Fitting an antibody Fv to a DUF982 protein

An arginine on a helix of the target, near a pair of tryptophans, lay among several loops of the starting antibody Fv. The target was a DUF982 domain-containing protein from Rhodobacterales, and the sequence used may represent just one domain of it.

Target sequence: MEIYWGEPMSFVISPEGEVKRFSTIEQAQYWLLRKWPVTDAARQSALGRLEAAMDCLGPVSEARRAFLHAACTAGFVPQEQAELPLAA

Starting Fv: VH: QVQLQQSGGGSVKPGGSLKLSCSASGFTIKDYLMSWVRQTPEKRLEWVASMYNSNLILYPDTVKGRFTISRDTVKNIVYLQMSSLRSEDTAMYYCVRNELRLDYWGQGTTVTVSS VL: DVLLTQTPLSLPVSLGEQASISCRSSQSLNPYSLSSSLEWYLQKPGQSPKLLIYKISERASGVPDRFSGSGSGTDFTLKISRVEAEDLGIYYCFQNHEYHDTFGGGTKLEIK

Folding the sequences together gives this model.
Amino acid sequence: MEIYWGEPMSFVISPEGEVKRFSTIEQAQYWLLRKWPVTDAARQSALGRLEAAMDCLGPVSEARRAFLHAACTAGFVPQEQAELPLAA
Amino acid sequence: QVQLQQSGGGSVKPGGSLKLSCSASGFTIKDYLMSWVRQTPEKRLEWVASMYNSNLILYPDTVKGRFTISRDTVKNIVYLQMSSLRSEDTAMYYCVRNELRLDYWGQGTTVTVSS
Amino acid sequence: DVLLTQTPLSLPVSLGEQASISCRSSQSLNPYSLSSSLEWYLQKPGQSPKLLIYKISERASGVPDRFSGSGSGTDFTLKISRVEAEDLGIYYCFQNHEYHDTFGGGTKLEIK
Repeated sequence: MEIYWGEPMSFVISPEGEVKRFSTIEQAQYWLLRKWPVTDAARQSALGRLEAAMDCLGPVSEARRAFLHAACTAGFVPQEQAELPLAA
Repeated sequence: QVQLQQSGGGSVKPGGSLKLSCSASGFTIKDYLMSWVRQTPEKRLEWVASMYNSNLILYPDTVKGRFTISRDTVKNIVYLQMSSLRSEDTAMYYCVRNELRLDYWGQGTTVTVSS
Repeated sequence: DVLLTQTPLSLPVSLGEQASISCRSSQSLNPYSLSSSLEWYLQKPGQSPKLLIYKISERASGVPDRFSGSGSGTDFTLKISRVEAEDLGIYYCFQNHEYHDTFGGGTKLEIK
């Protein structure tokens, strides 16, 4: 069962430049549980926020933010204009 | 200390059912992916189920449709309901905590399926 | 599913000698170099299996430094630099590359 969480989030996940696209909460959850390179507090926070969003007990925006933070502490690089964020 | 205490095994005829239990202490099971791994008489290890929550439950094709992993997060217990049992399901069944890797294993519970 | 083939199936050694165990996968296991999916487990006689090595080469807590793991792609190796009696048992490689986990067939380490 896949739950889409808005725009896909993409990251460079290897020094070789490989990109992983996360389109659903379940994809993100699976990676945090099985494929994550670190065990840190950001990982645990992201797991909690994803679960809250799946249960409709928290906003998807917090889940996305927590996942972004966990990906960065894990060494993944956001691909969305990774060099130049254009937000205001 | 992390501990996984298993129960519920035994002998059953083909086509029968059994429910295994795994009582966890030293951690809260709702925060972890919990798995079942079995060891055949030939000493092969085989993963048979994983569960994080109702939206992330995984089985290999060999047991899918016959085995059901479940949990009681209040009692801190993981279950494996086995149905339509076959002789090839004879094994030692381990409850395992899966924190990126299989870091804690229960003592094992023997299931024997024979006529 | 990813097939893991271990060699040898039985490895007799003398105490103090080096042991080397091979694990070969049917698919590459590290297209994501930060998220390697190959692990090693040891089952000593009469015990449950225990984690020995994760992420190809990282020793679990309490594992002596005479154990080392290496490899990439489809070829992986576990080495024991000086075998001690407590190292005897069955060694399994394990992968979680995709949703379905699998184990190698096992290598029994035993005294000559």

All structures and binding effects described here were computed predictions, not measurements. Heavy-chain residues carry the prefix H:, light-chain residues carry L:, and target residues have no prefix. Numbering runs sequentially along each chain shown.

The arginine was R34. In the starting model it formed a salt bridge with L:D101 and touched H:L33, H:N98, H:L100 and L:N96. Around it, CDR-H2 lay against Q29, Y30, L33 and M54, CDR-H3 reached R43, and CDR-L1 met I13, K35 and F76. Each step below was made on, and compared with, the best design up to that point, called the parent.

Step 1. The mutation L:Y32N made the modelled interaction stronger. The tyrosine, in CDR-L1, had packed against I13, whereas the asparagine lay against E16 and hydrogen-bonded to it. Nearby, L:L34 gained a main-chain hydrogen bond with I13 and packed on I13 and G75, while H:L100 lost its contact with T39. A small amide is a good hydrogen-bond donor for a glutamate, and removing the ring may also have let CDR-L1 settle closer to the target. This variant became the parent.

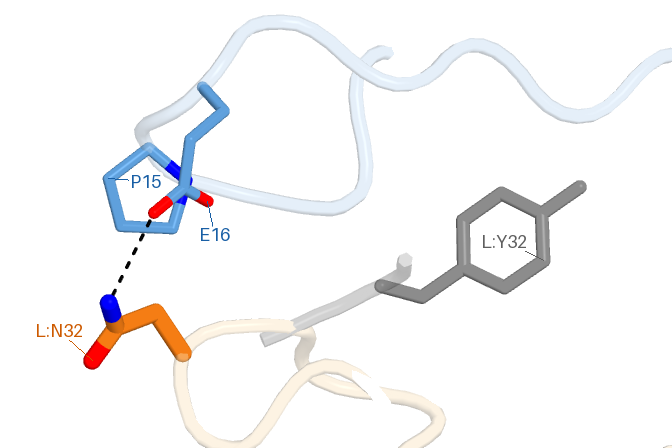
L:Y32N beside target P15 and E16, with the old binder laid onto the new pose, the old side chain in gray, the new one in orange and target residues in blue. Throughout, dashed lines are the polar contacts of just the one model drawn; the text counts only contacts that most of the models share.

Step 2. With H:L33K and H:E99N together, the modelled interaction became far weaker. In the parent, H:L33 of CDR-H1 had packed on target L33 and R34, and H:E99 of CDR-H3 had formed a salt bridge with R43. The variant could not be placed on the target with confidence, so its contacts were unknown. Adding a positive charge and removing a negative one beside target arginines could have been unfavorable, but this step alone could not divide the blame. Both mutations were discarded.

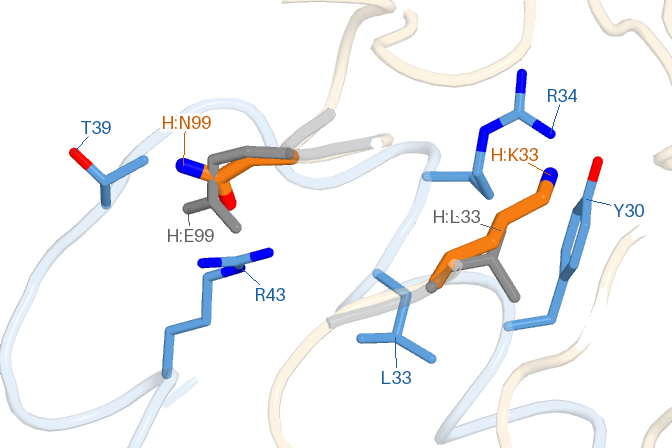
H:L33K and H:E99N, with the variant laid onto the earlier design's pose, near target Y30, L33, R34, T39 and R43.

Step 3. The CDR-L1 pair L:L34P and L:S37T strengthened the modelled interaction. The leucine had packed on I13, P37, G75 and F76. The proline kept I13 and F76 and added W31, but lost the main-chain hydrogen bond with I13. L:S37 had only grazed K35, and the threonine made no lasting contact.

Elsewhere, L:S35 gained a hydrogen bond to E18 and another from its backbone to K35, and L:N96 bonded to Y30. The backbones of L:H97 and L:E98 lost their bonds to K35 and Y30, respectively. Proline suits a hydrophobic patch and restricts a loop's shape, which may have helped position L:S35. Neither mutation was tested alone, so the credit belonged to the pair, and both entered the parent.

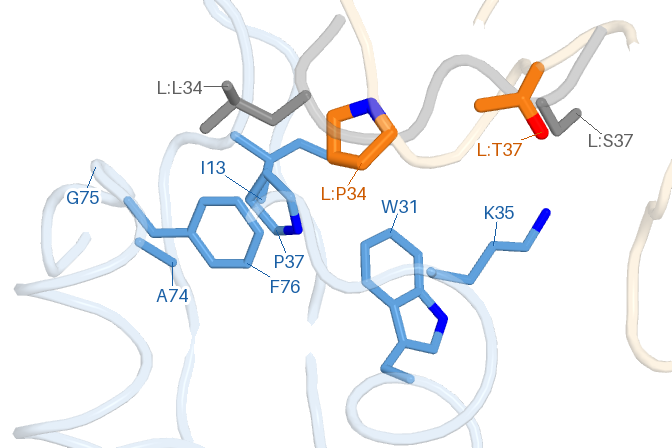
L:L34P and L:S37T with target I13, W31, K35, P37, A74, G75 and F76.

Step 4. H:N55R left the modelled interaction essentially unchanged. The asparagine in CDR-H2 had packed on M54, and the longer arginine kept that contact while also reaching I3. Extra contact from a flexible side chain at the edge of the site seemed to be worth little. The parent was retained.

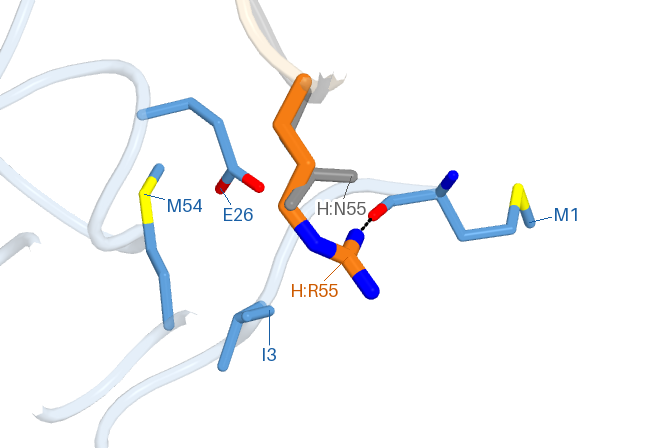
H:N55R with target M1, I3, E26 and M54.

Step 5. After L:H97K, the modelled interaction was about as strong as before. Histidine and lysine at this CDR-L3 position both merely brushed K35, so the new charge probably had little to attract or repel it. The neighboring L:E98 regained its backbone hydrogen bond to Y30, but the mutation was not kept.

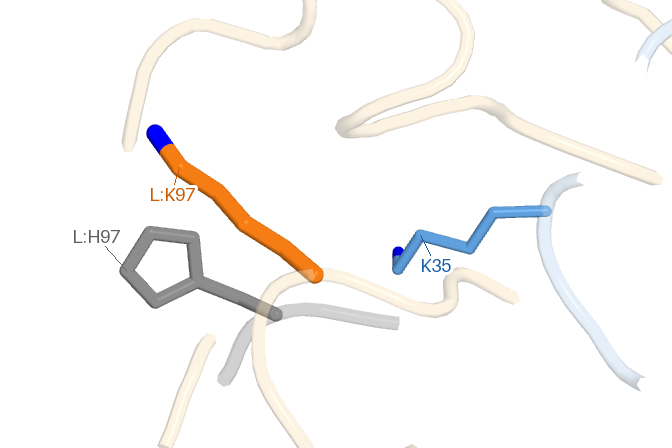
L:H97K beside target K35.

Step 6. L:E58N made no appreciable difference to the modelled interaction. Neither the glutamate nor the asparagine at this CDR-L2 position touched the target consistently. The charge was apparently too remote to matter, and the parent stayed as it was.

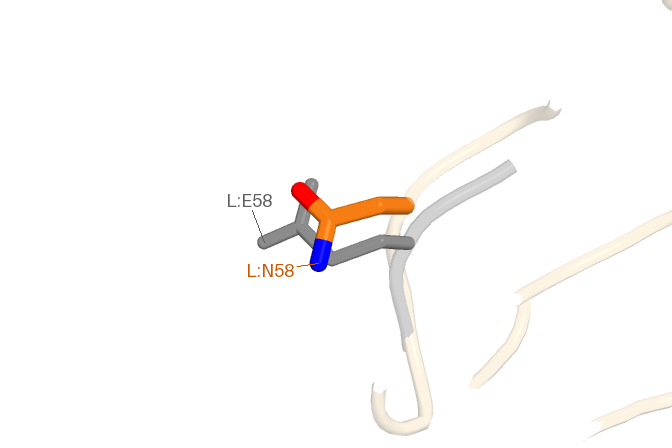
L:E58N, with no target residue close enough to be drawn.

Step 7. L:L29I produced a stronger modelled interaction. Neither leucine nor isoleucine at this CDR-L1 position made steady contact with the target. The visible change was in CDR-L3, where L:E98 gained a backbone hydrogen bond to K35 and L:N96 lost one. That exchange did not by itself explain the gain. The β-branched isoleucine may have altered how the light-chain loops were supported from within. The mutation was carried forward into the new parent.

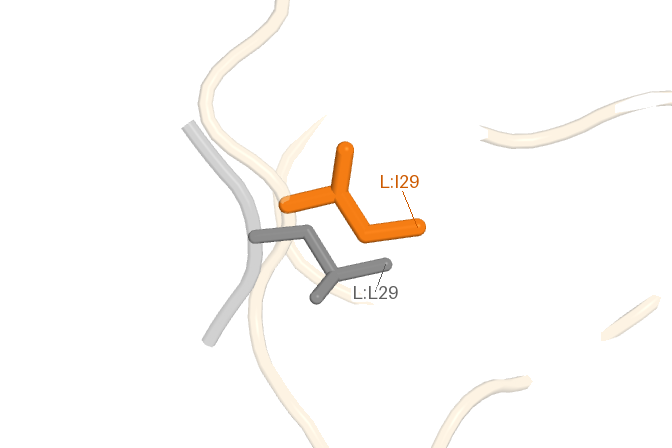
L:L29I, with no target residue near enough to appear.

Step 8. Combining H:N55R with L:F94D left the modelled interaction at about the parent's level. H:N55 had packed on E26 and M54. The arginine kept those contacts, added I3 and hydrogen-bonded to the backbone of M1. In CDR-L3, L:F94 had scarcely reached R34, whereas the aspartate formed a salt bridge with it. L:E39 also paired with R34, and H:L33 gained contact with Y30. Since R34 already had a partner in L:D101, further acids may have returned no more than the cost of taking them out of water. Neither mutation was adopted.

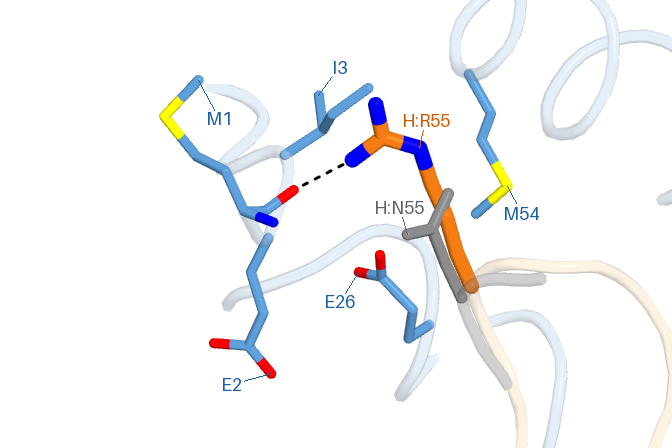
H:N55R with target M1, E2, I3, E26 and M54.

Step 9. L:S35M neither strengthened nor weakened the modelled interaction to any clear degree. The CDR-L1 serine had hydrogen-bonded to E18, packed on W31 and bonded through its backbone to K35. Methionine, lacking a hydroxyl, lost the bond to E18 but preserved the rest. The hydroxyl therefore seemed dispensable, or else a larger nonpolar side chain beside W31 made up for it. Serine was retained.

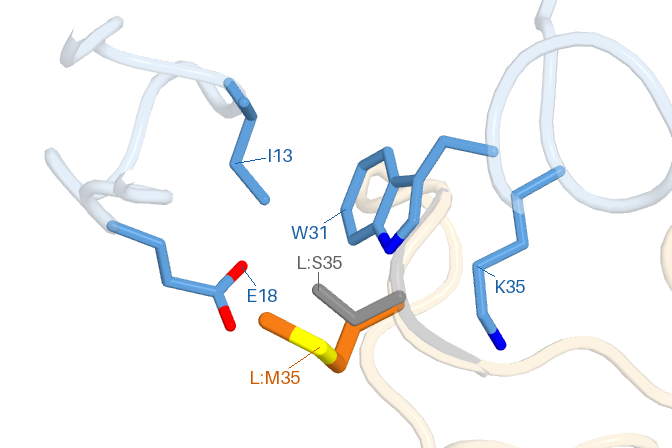
L:S35M with target I13, E18, W31 and K35.

Step 10. The modelled interaction held steady with L:Y99F. The CDR-L3 tyrosine had packed on Y30, and the phenylalanine did so too while also touching E26 and Q27. H:L56 took over from H:N55 in contacting E26, and L:K55 lost its hydrogen bond to the backbone of P37. The ring appeared sufficient for packing against Y30, with or without its hydroxyl. The parent was unchanged.

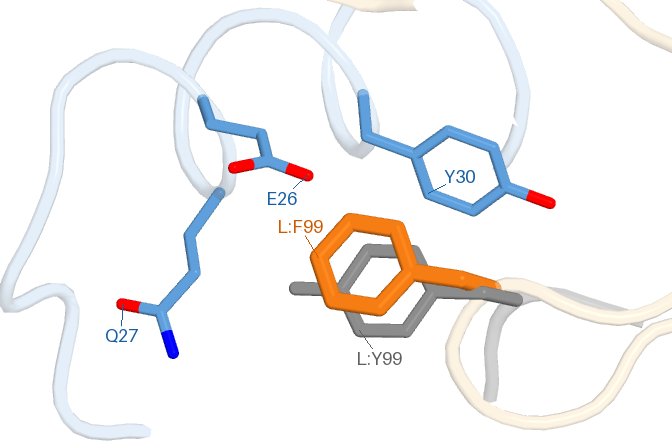
L:Y99F with target E26, Q27 and Y30.

Step 11. L:S33T weakened the modelled interaction. Serine and threonine at this CDR-L1 position both hydrogen-bonded to E18, so the local contacts offered no explanation. Farther away, H:N53 replaced H:Y52 in bonding to E51, and the backbone bond to K35 passed from L:E98 back to L:N96, reversing the exchange of step 7. The added methyl group may have disturbed the loop's fit. The mutation was rejected.

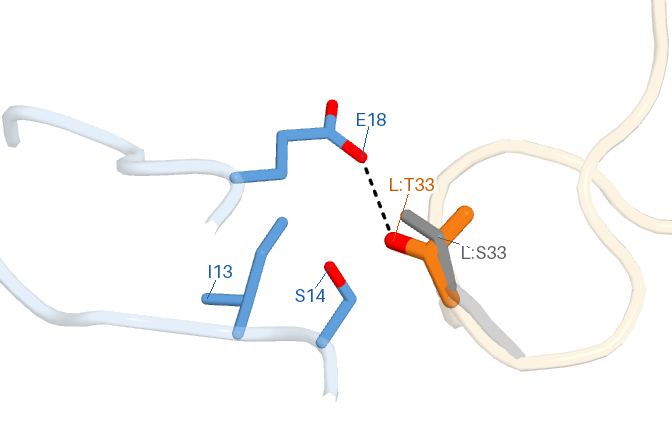
L:S33T with target I13, S14 and E18.

Step 12. H:N55S together with L:H100Y had little effect on the modelled interaction. The shorter serine kept the asparagine's contact with E26 but no longer reached M54. In CDR-L3, histidine and tyrosine alike only skimmed Y30. Taken with steps 4 and 8, this suggested that side-chain length at H:55 mattered little. Neither mutation was kept.

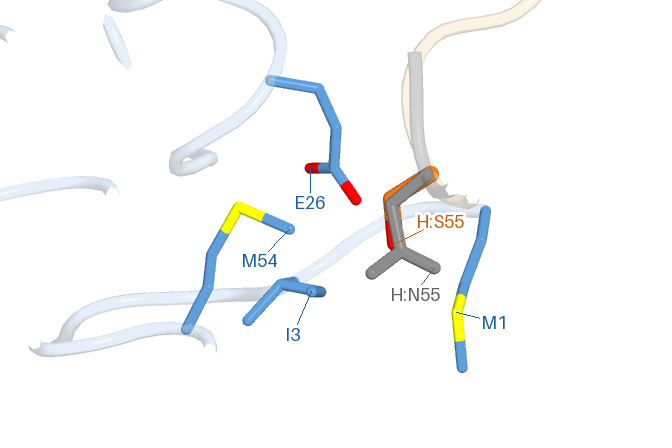
H:N55S with target M1, I3, E26 and M54.

Step 13. With H:L100Y, the modelled interaction got weaker. This CDR-H3 leucine had packed on R34, W36 and R43, while its backbone hydrogen-bonded to R34 and to the main chain of L33. The tyrosine retained only the packing on W36, and L:K55 lost its bond to the backbone of P37. The long, rigid ring probably did not fit the space occupied by leucine, and so drew the loop's backbone away from the helix. Leucine stayed in place.

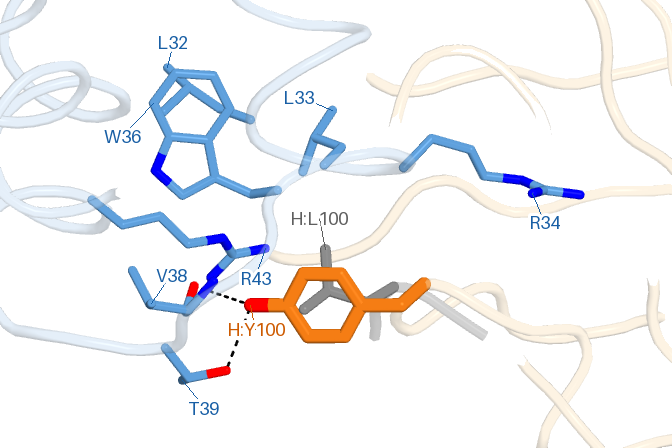
H:L100Y with target L32, L33, R34, W36, V38, T39 and R43.

Step 14. L:F94L gave a modelled interaction much like the parent's. Leucine, like the phenylalanine it replaced, made only marginal contact with R34. L:E39 gained a salt bridge to that arginine, as in step 8, while H:N98 lost its hydrogen bond to it. A smaller residue at L:94 seemed to let R34 reach another partner without net benefit. The mutation was set aside.

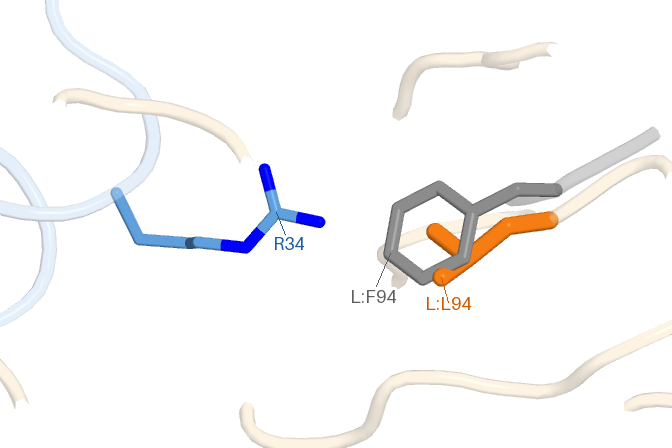
L:F94L beside target R34.

Step 15. H:E99N on its own left the modelled interaction about the same. The glutamate's salt bridge with R43 disappeared, and the asparagine only brushed L33 and R43. The bridge thus appeared to contribute little, as is common for ion pairs exposed to water. This pointed to H:L33K, alone or in combination, as the likely cause of the large loss in step 2, although the parent had changed since then. The glutamate was retained.

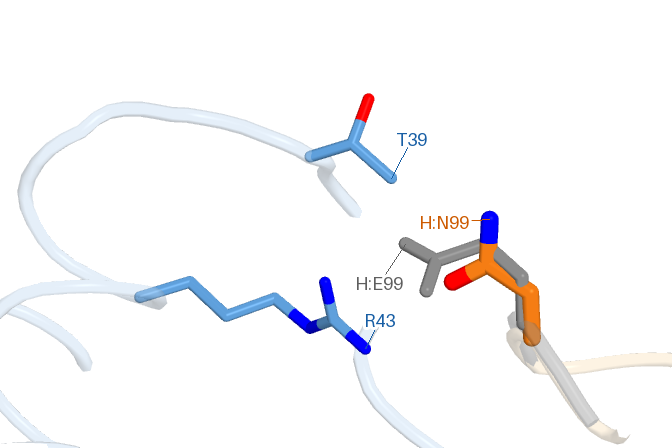
H:E99N with target T39 and R43.

Step 16. No clear change in the modelled interaction followed H:N98T. The CDR-H3 asparagine had both packed on R34 and hydrogen-bonded to it, whereas threonine kept only the packing. H:Y52 lost its bond to E51, L:S35 lost contact with W31, and H:N55 gained contact with M1. As in step 14, the hydrogen bond from H:N98 seemed expendable, perhaps because R34 was held by other residues. The parent was kept.

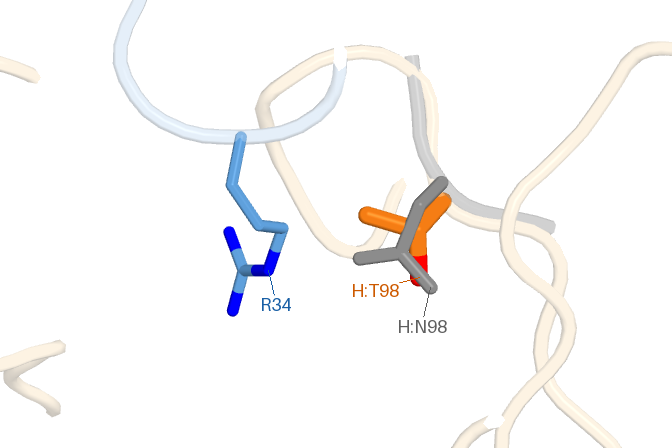
H:N98T beside target R34.

Step 17. Pairing H:L100Y with H:L102T made the modelled interaction weaker. The tyrosine lost the leucine's backbone hydrogen bonds and close packing, and only grazed R34 and W36. H:L102, also in CDR-H3, had made slight contact with R34, and the threonine made none that persisted. H:R101 gained a hydrogen bond to the backbone of P37 as L:K55 lost its own, and the H:N98 bond to R34 and the H:E99 bridge to R43 also disappeared. Given step 13, the tyrosine was probably enough to account for the loss, and the threonine did not rescue it. Both were discarded.

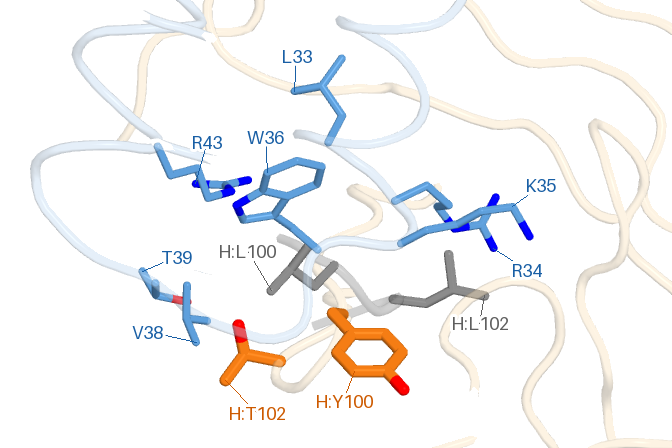
H:L100Y and H:L102T with target L33, R34, K35, W36, V38, T39 and R43.

The best design was therefore the one from step 7, carrying L:L29I, L:Y32N, L:L34P and L:S37T, all in CDR-L1. Its interface was predicted with confidence, and its modelled interaction was far stronger than that of the starting Fv.

Final Fv: VH: QVQLQQSGGGSVKPGGSLKLSCSASGFTIKDYLMSWVRQTPEKRLEWVASMYNSNLILYPDTVKGRFTISRDTVKNIVYLQMSSLRSEDTAMYYCVRNELRLDYWGQGTTVTVSS VL: DVLLTQTPLSLPVSLGEQASISCRSSQSINPNSPSSTLEWYLQKPGQSPKLLIYKISERASGVPDRFSGSGSGTDFTLKISRVEAEDLGIYYCFQNHEYHDTFGGGTKLEIK

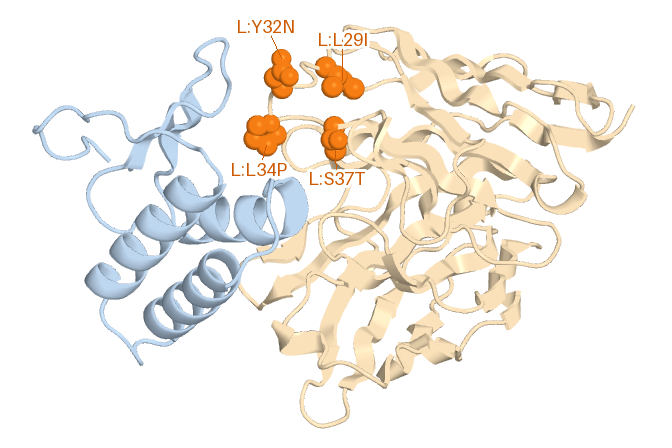
The whole final complex, with the target in pale blue, the binder in pale orange and the side chains that differ from the start as orange spheres.

The predictions favored a binder that fitted closely around the helix bearing Y30, L33, R34 and K35. Leucine suited H:100, where it packed among R34, W36 and R43 with its backbone bonded to the helix, and leucine at H:33 covered L33 and R34. The salt bridge from L:D101 to R34 and an aromatic ring at L:99 against Y30 completed this center, although removal of neither was tested.

On the flank, the predictions favored compact CDR-L1 residues: asparagine at L:32 for E16, serine at L:33 for E18, and proline at L:34 against I13, W31 and F76, the last tested only alongside threonine at L:37. Isoleucine was preferred at L:29 despite making no steady contact. The changes to avoid were tyrosine at H:100, threonine at L:33 and probably lysine at H:33. More acids around R34 and longer reach from H:55 added contacts without a predicted gain in binding.